The surface this nanobody covers is mostly helical, with exposed leucines and a phenylalanine set among charged side chains and bordered by loops. It belongs to a copper chaperone from Xanthomonadaceae, possibly one domain of the protein.

Target: MQLEFTIHAGTTRPDLAAVEGALLEFDPSALIDTDAASGNLRIWANASELELSLLLAKAGYPVPVSRIERMPSVCCGGCSG

Starting nanobody: QVQLQESGGGLVQAGGSLRLSCAASGIIIKYGIMAWYRQTPGKQRERIAIINMAGNTNYVDSVKGRFTISRDDAKNTMYLQMNSLIPEDTAVYYCNLESLENLLFLDFWGRGTQVTVSS

A model of the two together, with the target as the first chain:
């Protein structure tokens, strides 16, 4: 259900509190983190790329869908070994 | 001009059901997030149900299991099925559409429809 996304933020750092607020209104279980090395956002949420673009714009940080990368799903069970 | 128009409100006895509709014009709902809010006099407007573009839903605890939000993107309409109504559900119900146009966040509201639940 919950997917992982990488937001390729470019040169400007977003207001993380505003982004988190918008995400939690939409999905109370959402998580957000910043990759210090790249400056990219990482988001775990039950959302599509288009919805994330909308929510980021709501938080004052508009990002086109082309900068939102859905990360490969984590394999649940059966992937040992 | 964007318009959201609620309908289906009215007076209903406790234990009864109502189905609210929100018809959109001037904008297509397919690419938006929609929600139902309600407000009683003197209180802040409360979001009670939300439906995303894929049709996934979330509800506040007070309505979970009794209310069902849905959308019909082909008819450009969102619905709220309200079952097992209690007097505490009495409120003005508003539909809300959040959308994005050229990276601009847009927020639209209906005028509201009154729901009154008598005991």
């Amino acid at each position: 259900m919950q997917l992982e996304f990488t937001i390729h933020a470019g040169t400007t750092r977003p207001d993380l509190a505003a982004v988190e607020g918008a995400l939690l209104e939409f999905d109370p279980s959402a998580l957000i983190d910043t990759d210090a090395a790249s400056g990219n956002l990482r988001i775990w949420a039950n959302a599509s790329e288009l919805e994330l673009s909308l929510l980021l714009a709501k938080a004052g940080y508009p990002v086109p869908v082309s900068r939102i990368e859905r990360m490969p799903s984590v394999c649940c069970g059966g992937c040992s070994g | 001009q964007v318009q959201l128009q609620e309908s289906g409100g009215g007076l209903v006895q406790a234990g009864g059901s109502l189905r609210l509709s929100c018809a959109a014009s001037g904008i297509i709902i397919k690419y938006g997030i929609m929600a139902w809010y309600r407000q009683t006099p003197g209180k802040q407007r409360e979001r009670i149900a939300i439906i995303n573009m894929a049709g996934n839903t979330n509800y506040v605890d007070s309505v979970k299991g009794r209310f069902t939000i849905s959308r019909d993107d082909a008819k450009n309409t969102m619905y709220l099925q309200m079952n097992s109504l209690i007097p505490e559900d009495t409120a003005v119900y508003y539909c809300n559409l959040e959308s994005l146009e050229n990276l601009l966040f847009l927020d639209f509201w209906g005028r509201g429809t009154q729901v009154t639940v008598s005991s």

Every structure here is a prediction, and every effect on binding is a computer's judgment of that predicted interface, with nothing measured. Each variant is built on the reference, the best design so far. Substitutions are always in the nanobody, and numbering runs sequentially along each chain rather than following an antibody scheme.

Q: In CDR3, Leu103 rests on target Pro64, Phe105 covers target Leu54, Ala57 and Lys58, and Ser99 grazes Leu54. In CDR2, Asn58 grazes target Phe26. What do Asn58Lys, Ser99Pro, Leu103Asn and Phe105Leu do together?

A: The variant ranks far lower, with no reliable binding geometry. Lost nonpolar surface or a proline-constrained loop could be responsible.

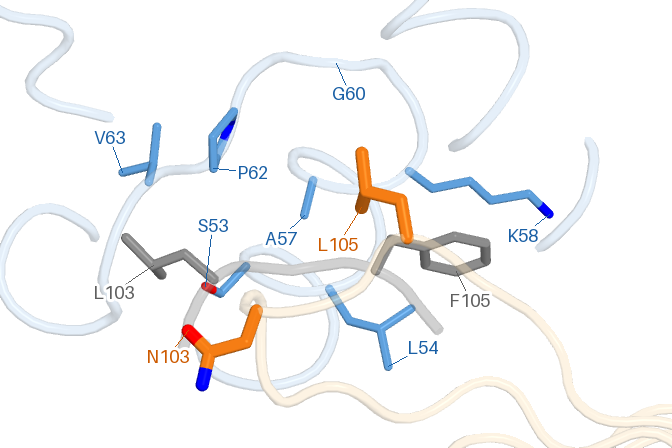
Phe105Leu and Leu103Asn overlaid on the reference pose near target Leu54, Ala57 and Lys58, with old side chains gray, new ones orange and target residues blue. Dashes in these pictures mark polar contacts in a single prediction; a bond that most other predictions lack is treated as absent in the text.

Q: Met53 in CDR2 lies against target Leu50 and Glu51, and its backbone hydrogen-bonds to Glu51. How does Met53Tyr fare?

A: It comes out far behind in the prediction and finds no dependable pose. A rigid ring may not fit where flexible methionine does.

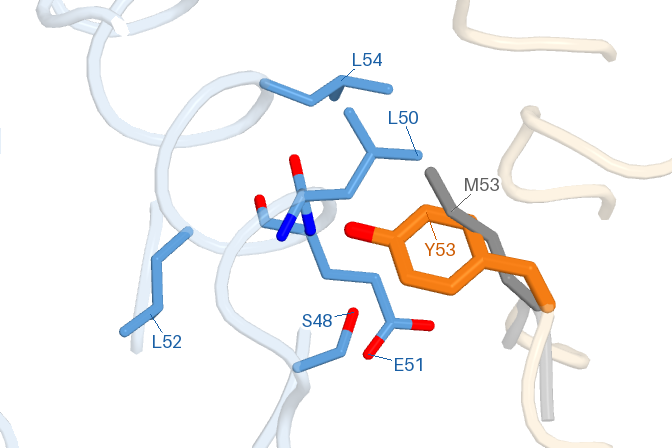
Met53Tyr overlaid on the reference pose, near target Leu50 and Glu51.

Q: Asn52 contacts target Phe26 and Glu51. Tyr31 in CDR1 skims target Leu50 and Leu54, while the binder's Ala54 and Ser99 brush target Glu51 and Leu54, respectively. What about Tyr31Glu, Asn52Asp, Ala54Ser and Ser99Pro?

A: Predicted binding is much weaker, and the placement is uncertain. New negative charge near target Glu51 is one suspect among several.

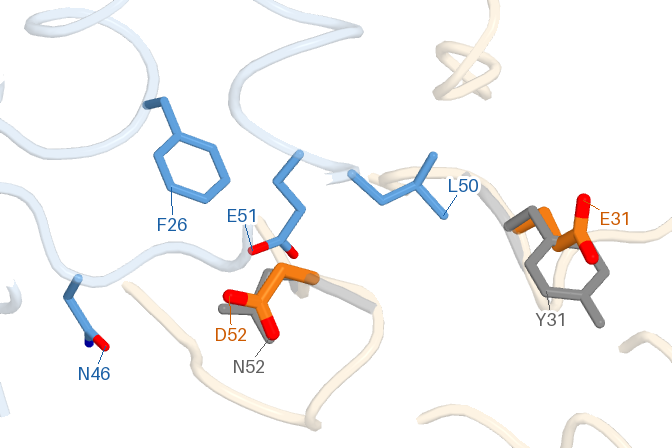
Asn52Asp and Tyr31Glu overlaid on the reference pose, near target Phe26, Leu50 and Glu51.

Q: Binder Asn58 makes only glancing contact with target Phe26. What does Asn58Asp do?

A: It ranks higher and becomes the reference. The aspartate lightly touches target Pro28 instead, too little to explain the gain.

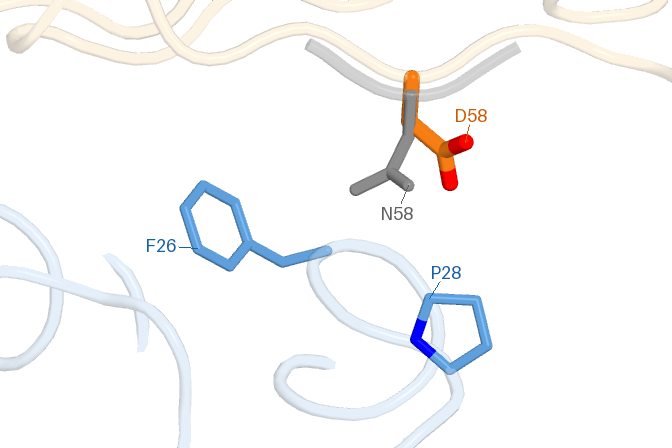
Asn58Asp beside target Phe26 and Pro28.

Q: Asn56 in CDR2 just reaches target Asn46, in a loop. How does Asn56Arg compare?

A: It ranks far lower, without a trustworthy pose. The long, charged side chain may be hard to accommodate among its present neighbors.

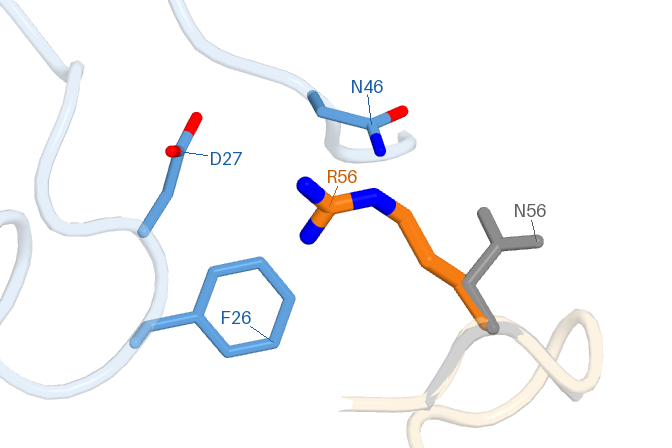
Asn56Arg overlaid on the reference pose, near target Phe26, Asp27 and Asn46.

Q: Gly32 in CDR1 has no consistent contact with the target. What happens with Gly32Val?

A: The variant falls far behind, and no convincing complex emerges. Glycine may permit a backbone shape or a close fit that branched valine cannot.

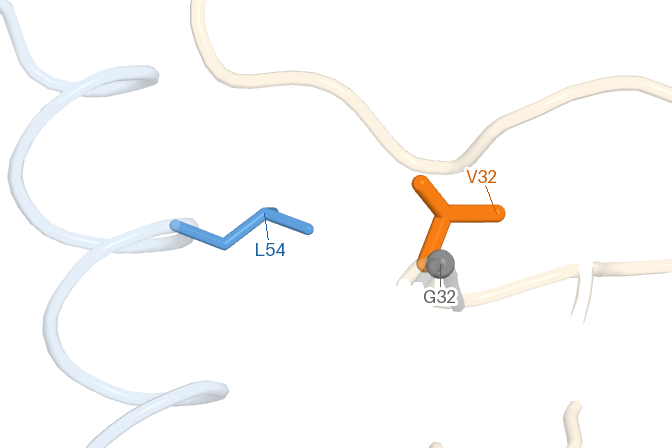
Gly32Val overlaid on the reference pose, near target Leu54.

Q: Glu98 in CDR3 forms a salt bridge with target Lys58. Met53 and Phe105 lie on the same target helix, while Gly32 stays clear. What follows from Gly32Ile, Met53Leu, Glu98Ile and Phe105Asp?

A: The design is predicted to bind far more weakly and has no settled pose. It gives up the salt bridge, an aromatic ring and the glycine at once, so blame cannot be assigned.

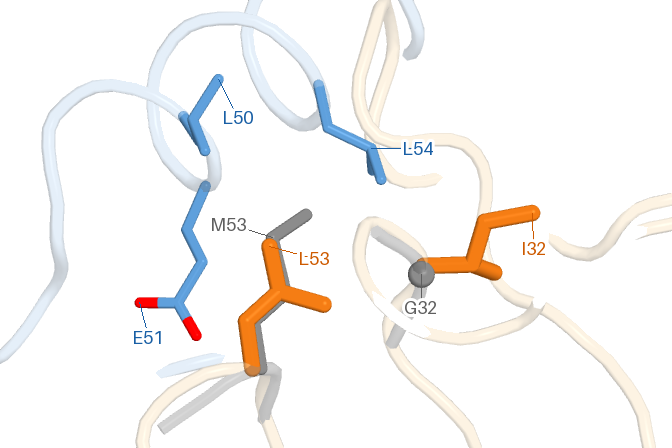
Met53Leu and Gly32Ile overlaid on the reference pose, near target Leu50, Glu51 and Leu54.

Q: Ile33 in CDR1 sits against target Phe26 and Leu54. Asn52 also meets Phe26, and Ser99 and Phe105 meet Leu54. How do Ile33Thr, Asn52Ser, Ser99Thr and Phe105Tyr fare?

A: They rank far lower, with the docking left uncertain. A polar threonine against two hydrophobic target residues is a plausible cost, though it is not tested alone.

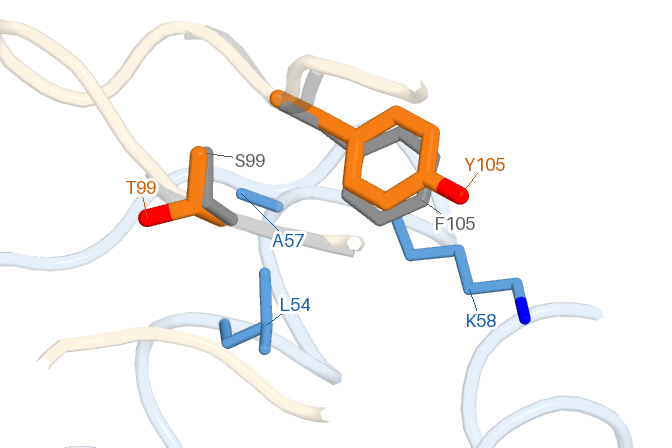
Phe105Tyr and Ser99Thr near target Leu54, Ala57 and Lys58.

Q: Asn52 lies against target Phe26 and Glu51. What does Asn52Asp do by itself?

A: It comes out far behind, lacking a credible pose. The shape hardly changes, so repulsion from target Glu51 is the likely cause.

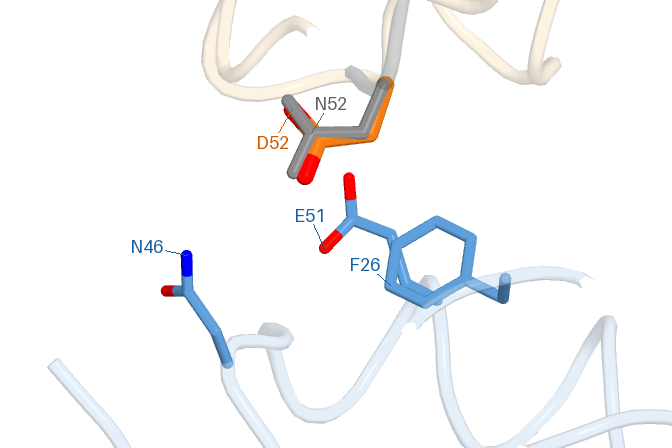
Asn52Asp overlaid on the reference pose, near target Phe26 and Glu51.

Q: Phe105 spans target Leu54, Ala57 and Lys58. And Phe105Tyr alone?

A: It ranks about level, so the reference stays. Tyrosine covers the same residues, suggesting that the ring does the work and the hydroxyl is merely tolerated.

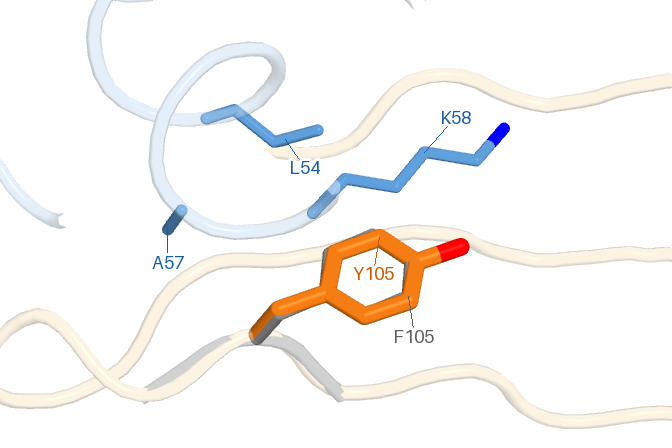
Phe105Tyr against target Leu54, Ala57 and Lys58.

Q: Asn52 touches target Phe26 and Glu51 without a hydrogen bond. What about Asn52Ser alone?

A: This variant is predicted to bind more tightly and is the new reference. Serine keeps the Phe26 contact and hydrogen-bonds to Glu51. Its short side chain probably places a donor by the carboxylate without crowding it.

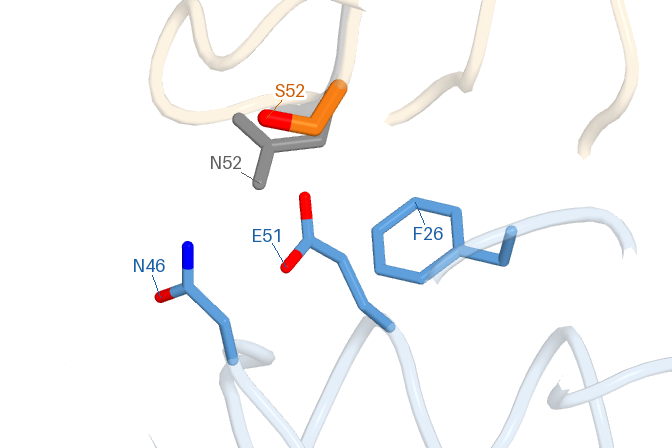
Asn52Ser beside target Phe26 and Glu51.

Q: Binder Ala54, Asn56 and Ser99 lightly touch target Glu51, Asn46 and Leu54, respectively, and Phe105 lies along the helix. What do Ala54Thr, Asn56Arg, Ser99Gly and Phe105Tyr do together?

A: They come out ahead, and all are carried forward. Arg56 lies against target Phe26 and Asn46 and hydrogen-bonds to the Asn46 backbone. Thr54, Gly99 and Tyr105 touch what their predecessors did, while Glu98 loses its packing against target Lys58 but keeps the salt bridge.

Arginine's new contacts are suggestive, but the credit belongs to the set. The same substitution ranked far lower earlier, so Ser52 or the accompanying changes may be what lets it fit.

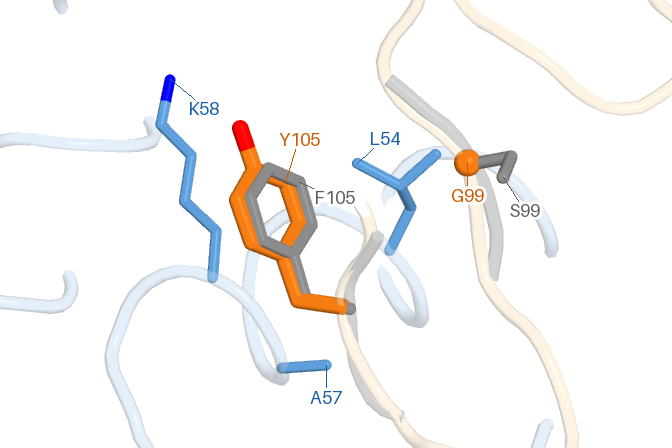
Phe105Tyr and Ser99Gly near target Leu54, Ala57 and Lys58.

Q: Ile33 bridges target Phe26 and Leu54. How does Ile33Val compare?

A: It ranks far lower and has no reliable pose. Valine is only one carbon smaller, which suggests that this hydrophobic spot needs isoleucine's full reach.

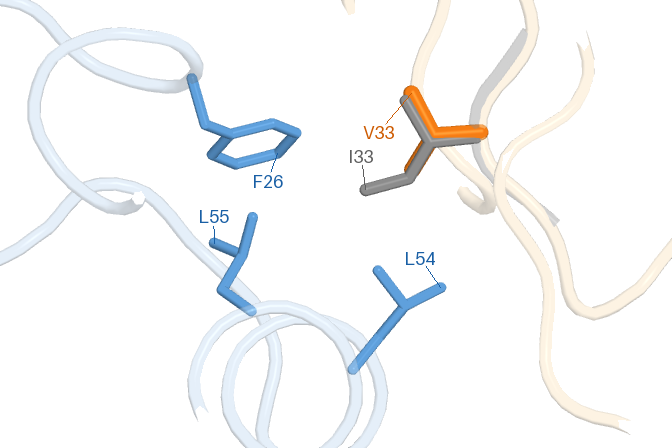
Ile33Val overlaid on the reference pose, near target Phe26, Leu54 and Leu55.

Q: Leu103 now contacts target Pro62 and Pro64, Tyr105 covers the helix, and Thr54 and Gly99 skim target Glu51 and Leu54. What comes of Thr54Lys, Gly99Tyr, Leu103Asp and Tyr105Ile?

A: Modelled binding is far weaker, with no clear placement. Charge against the prolines, bulk at 99 or the lost ring could each contribute.

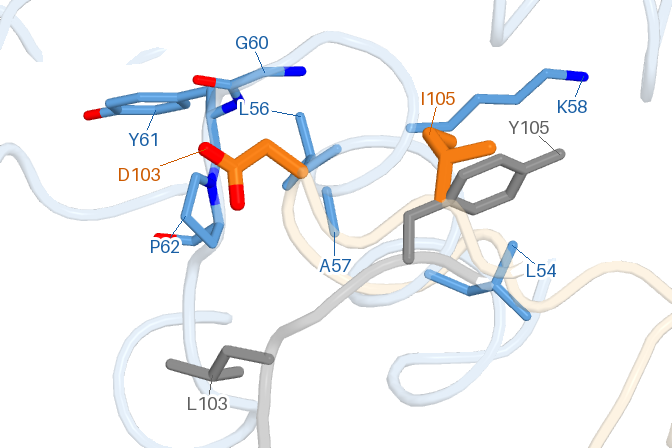
Leu103Asp and Tyr105Ile overlaid on the reference pose, near target Ala57, Lys58 and Pro62.

Q: Ser52 and Arg56 hydrogen-bond to target Glu51 and Asn46, Gly99 grazes target Leu54, and Tyr105 reaches target Lys58. What about Ser52Thr, Arg56Leu, Gly99Ser and Tyr105Arg?

A: The variant lands far behind, its pose unresolved. Leucine cannot make arginine's hydrogen bond, and Arg105 would bring positive charge toward target Lys58. Either may matter.

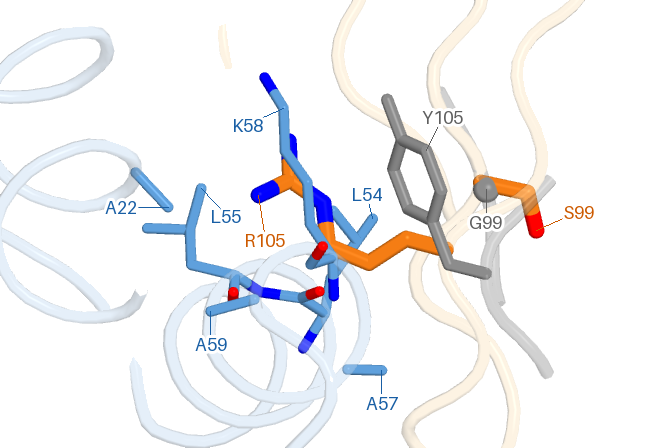
Tyr105Arg and Gly99Ser overlaid on the reference pose, near target Leu54, Ala57 and Lys58.

Q: Ser52 and Met53 engage target Glu51, Arg56 holds target Asn46, and Leu103 meets the target prolines. How do Ser52Ala, Met53Phe, Arg56Val and Leu103Ile fare?

A: They rank far lower, and the binder cannot be placed with confidence. The side chains at 52 and 56 can no longer hydrogen-bond, and a ring at 53 may repeat tyrosine's trouble.

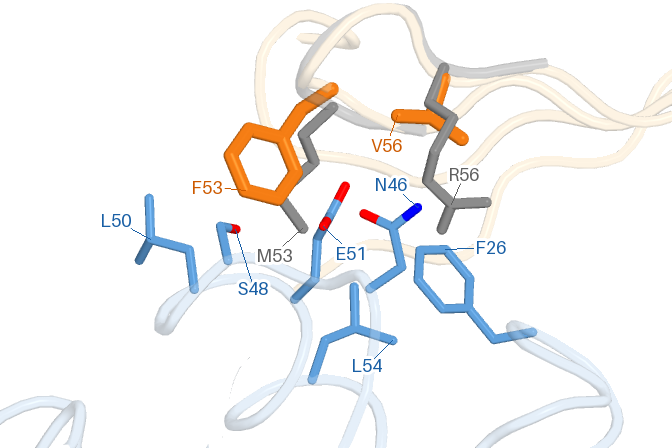
Met53Phe and Arg56Val overlaid on the reference pose, near target Phe26, Asn46, Leu50 and Glu51.

Q: Tyr31 just brushes target Leu50. What does Tyr31Phe do?

A: The prediction is essentially a tie, and tyrosine stays. Phenylalanine makes fuller contact with Leu50, but that brings no evident benefit.

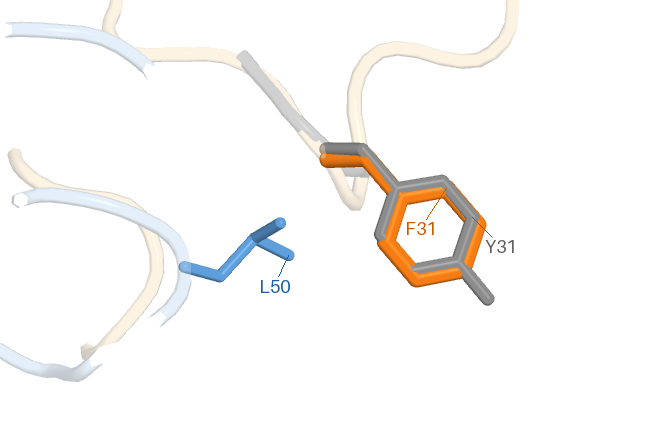
Tyr31Phe beside target Leu50.

Q: Ser52 touches target Phe26 and hydrogen-bonds to Glu51. What happens with Ser52Asn, which restores the starting residue?

A: It comes out far behind. Asparagine contacts both residues and also hydrogen-bonds to Glu51, so the bond alone cannot explain serine's advantage. Smaller size may matter, perhaps more so with Arg56 also against target Phe26.

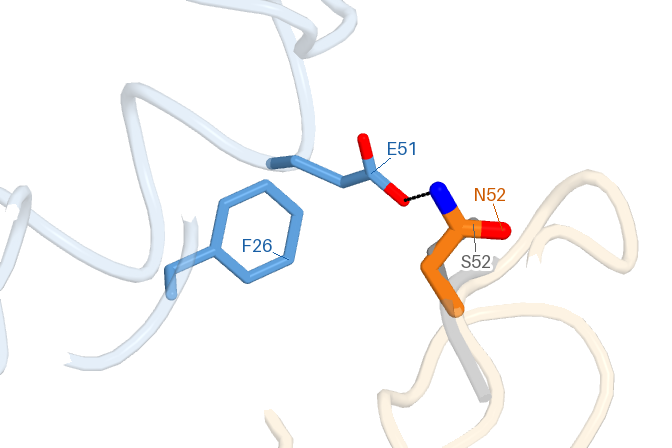
Ser52Asn beside target Phe26 and Glu51.

The best design overall carries Asn52Ser, Ala54Thr, Asn56Arg, Asn58Asp, Ser99Gly and Phe105Tyr. It ranks far above the start, and its interface is predicted with confidence.

Final nanobody: QVQLQESGGGLVQAGGSLRLSCAASGIIIKYGIMAWYRQTPGKQRERIAIISMTGRTDYVDSVKGRFTISRDDAKNTMYLQMNSLIPEDTAVYYCNLEGLENLLYLDFWGRGTQVTVSS

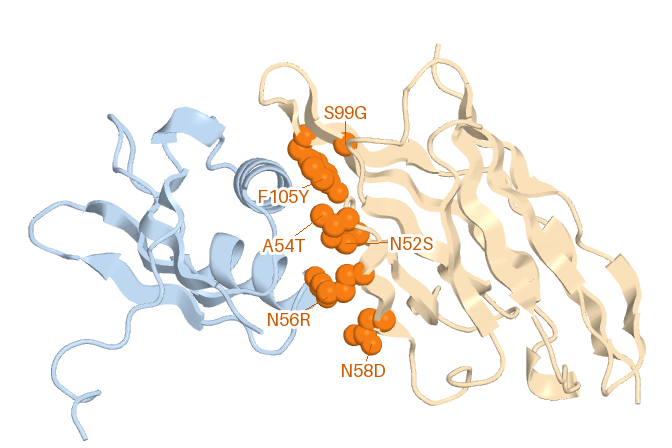
The final complex, with the target pale blue, the binder pale orange and side chains that differ from the start as orange spheres.

For this target, the predictions favor a closely fitted hydrophobic center. That means Ile33 against target Phe26 and Leu54, flexible Met53 on target Leu50 and Glu51, and phenylalanine or tyrosine at 105 across target Leu54, Ala57 and Lys58. Leu100, on target Ser53 and Leu54, and Leu103, on the prolines, extend that surface, though neither is tested alone.

Around it, they favor a small hydrogen-bond donor, serine, at 52 facing target Glu51, and aspartate at binder position 58. Arg56 suits target Phe26 and Asn46, but is supported only alongside Ser52, Thr54, Gly99 and Tyr105. The modelled interface also retains the salt bridge from Glu98 to target Lys58 and a hydrogen bond from framework Arg47 to the backbone of target Glu25.

The changes to avoid, by these predictions, are negative charge or a return to asparagine at 52, a ring at 53, a shorter side chain at 33, and a branched residue in place of Gly32.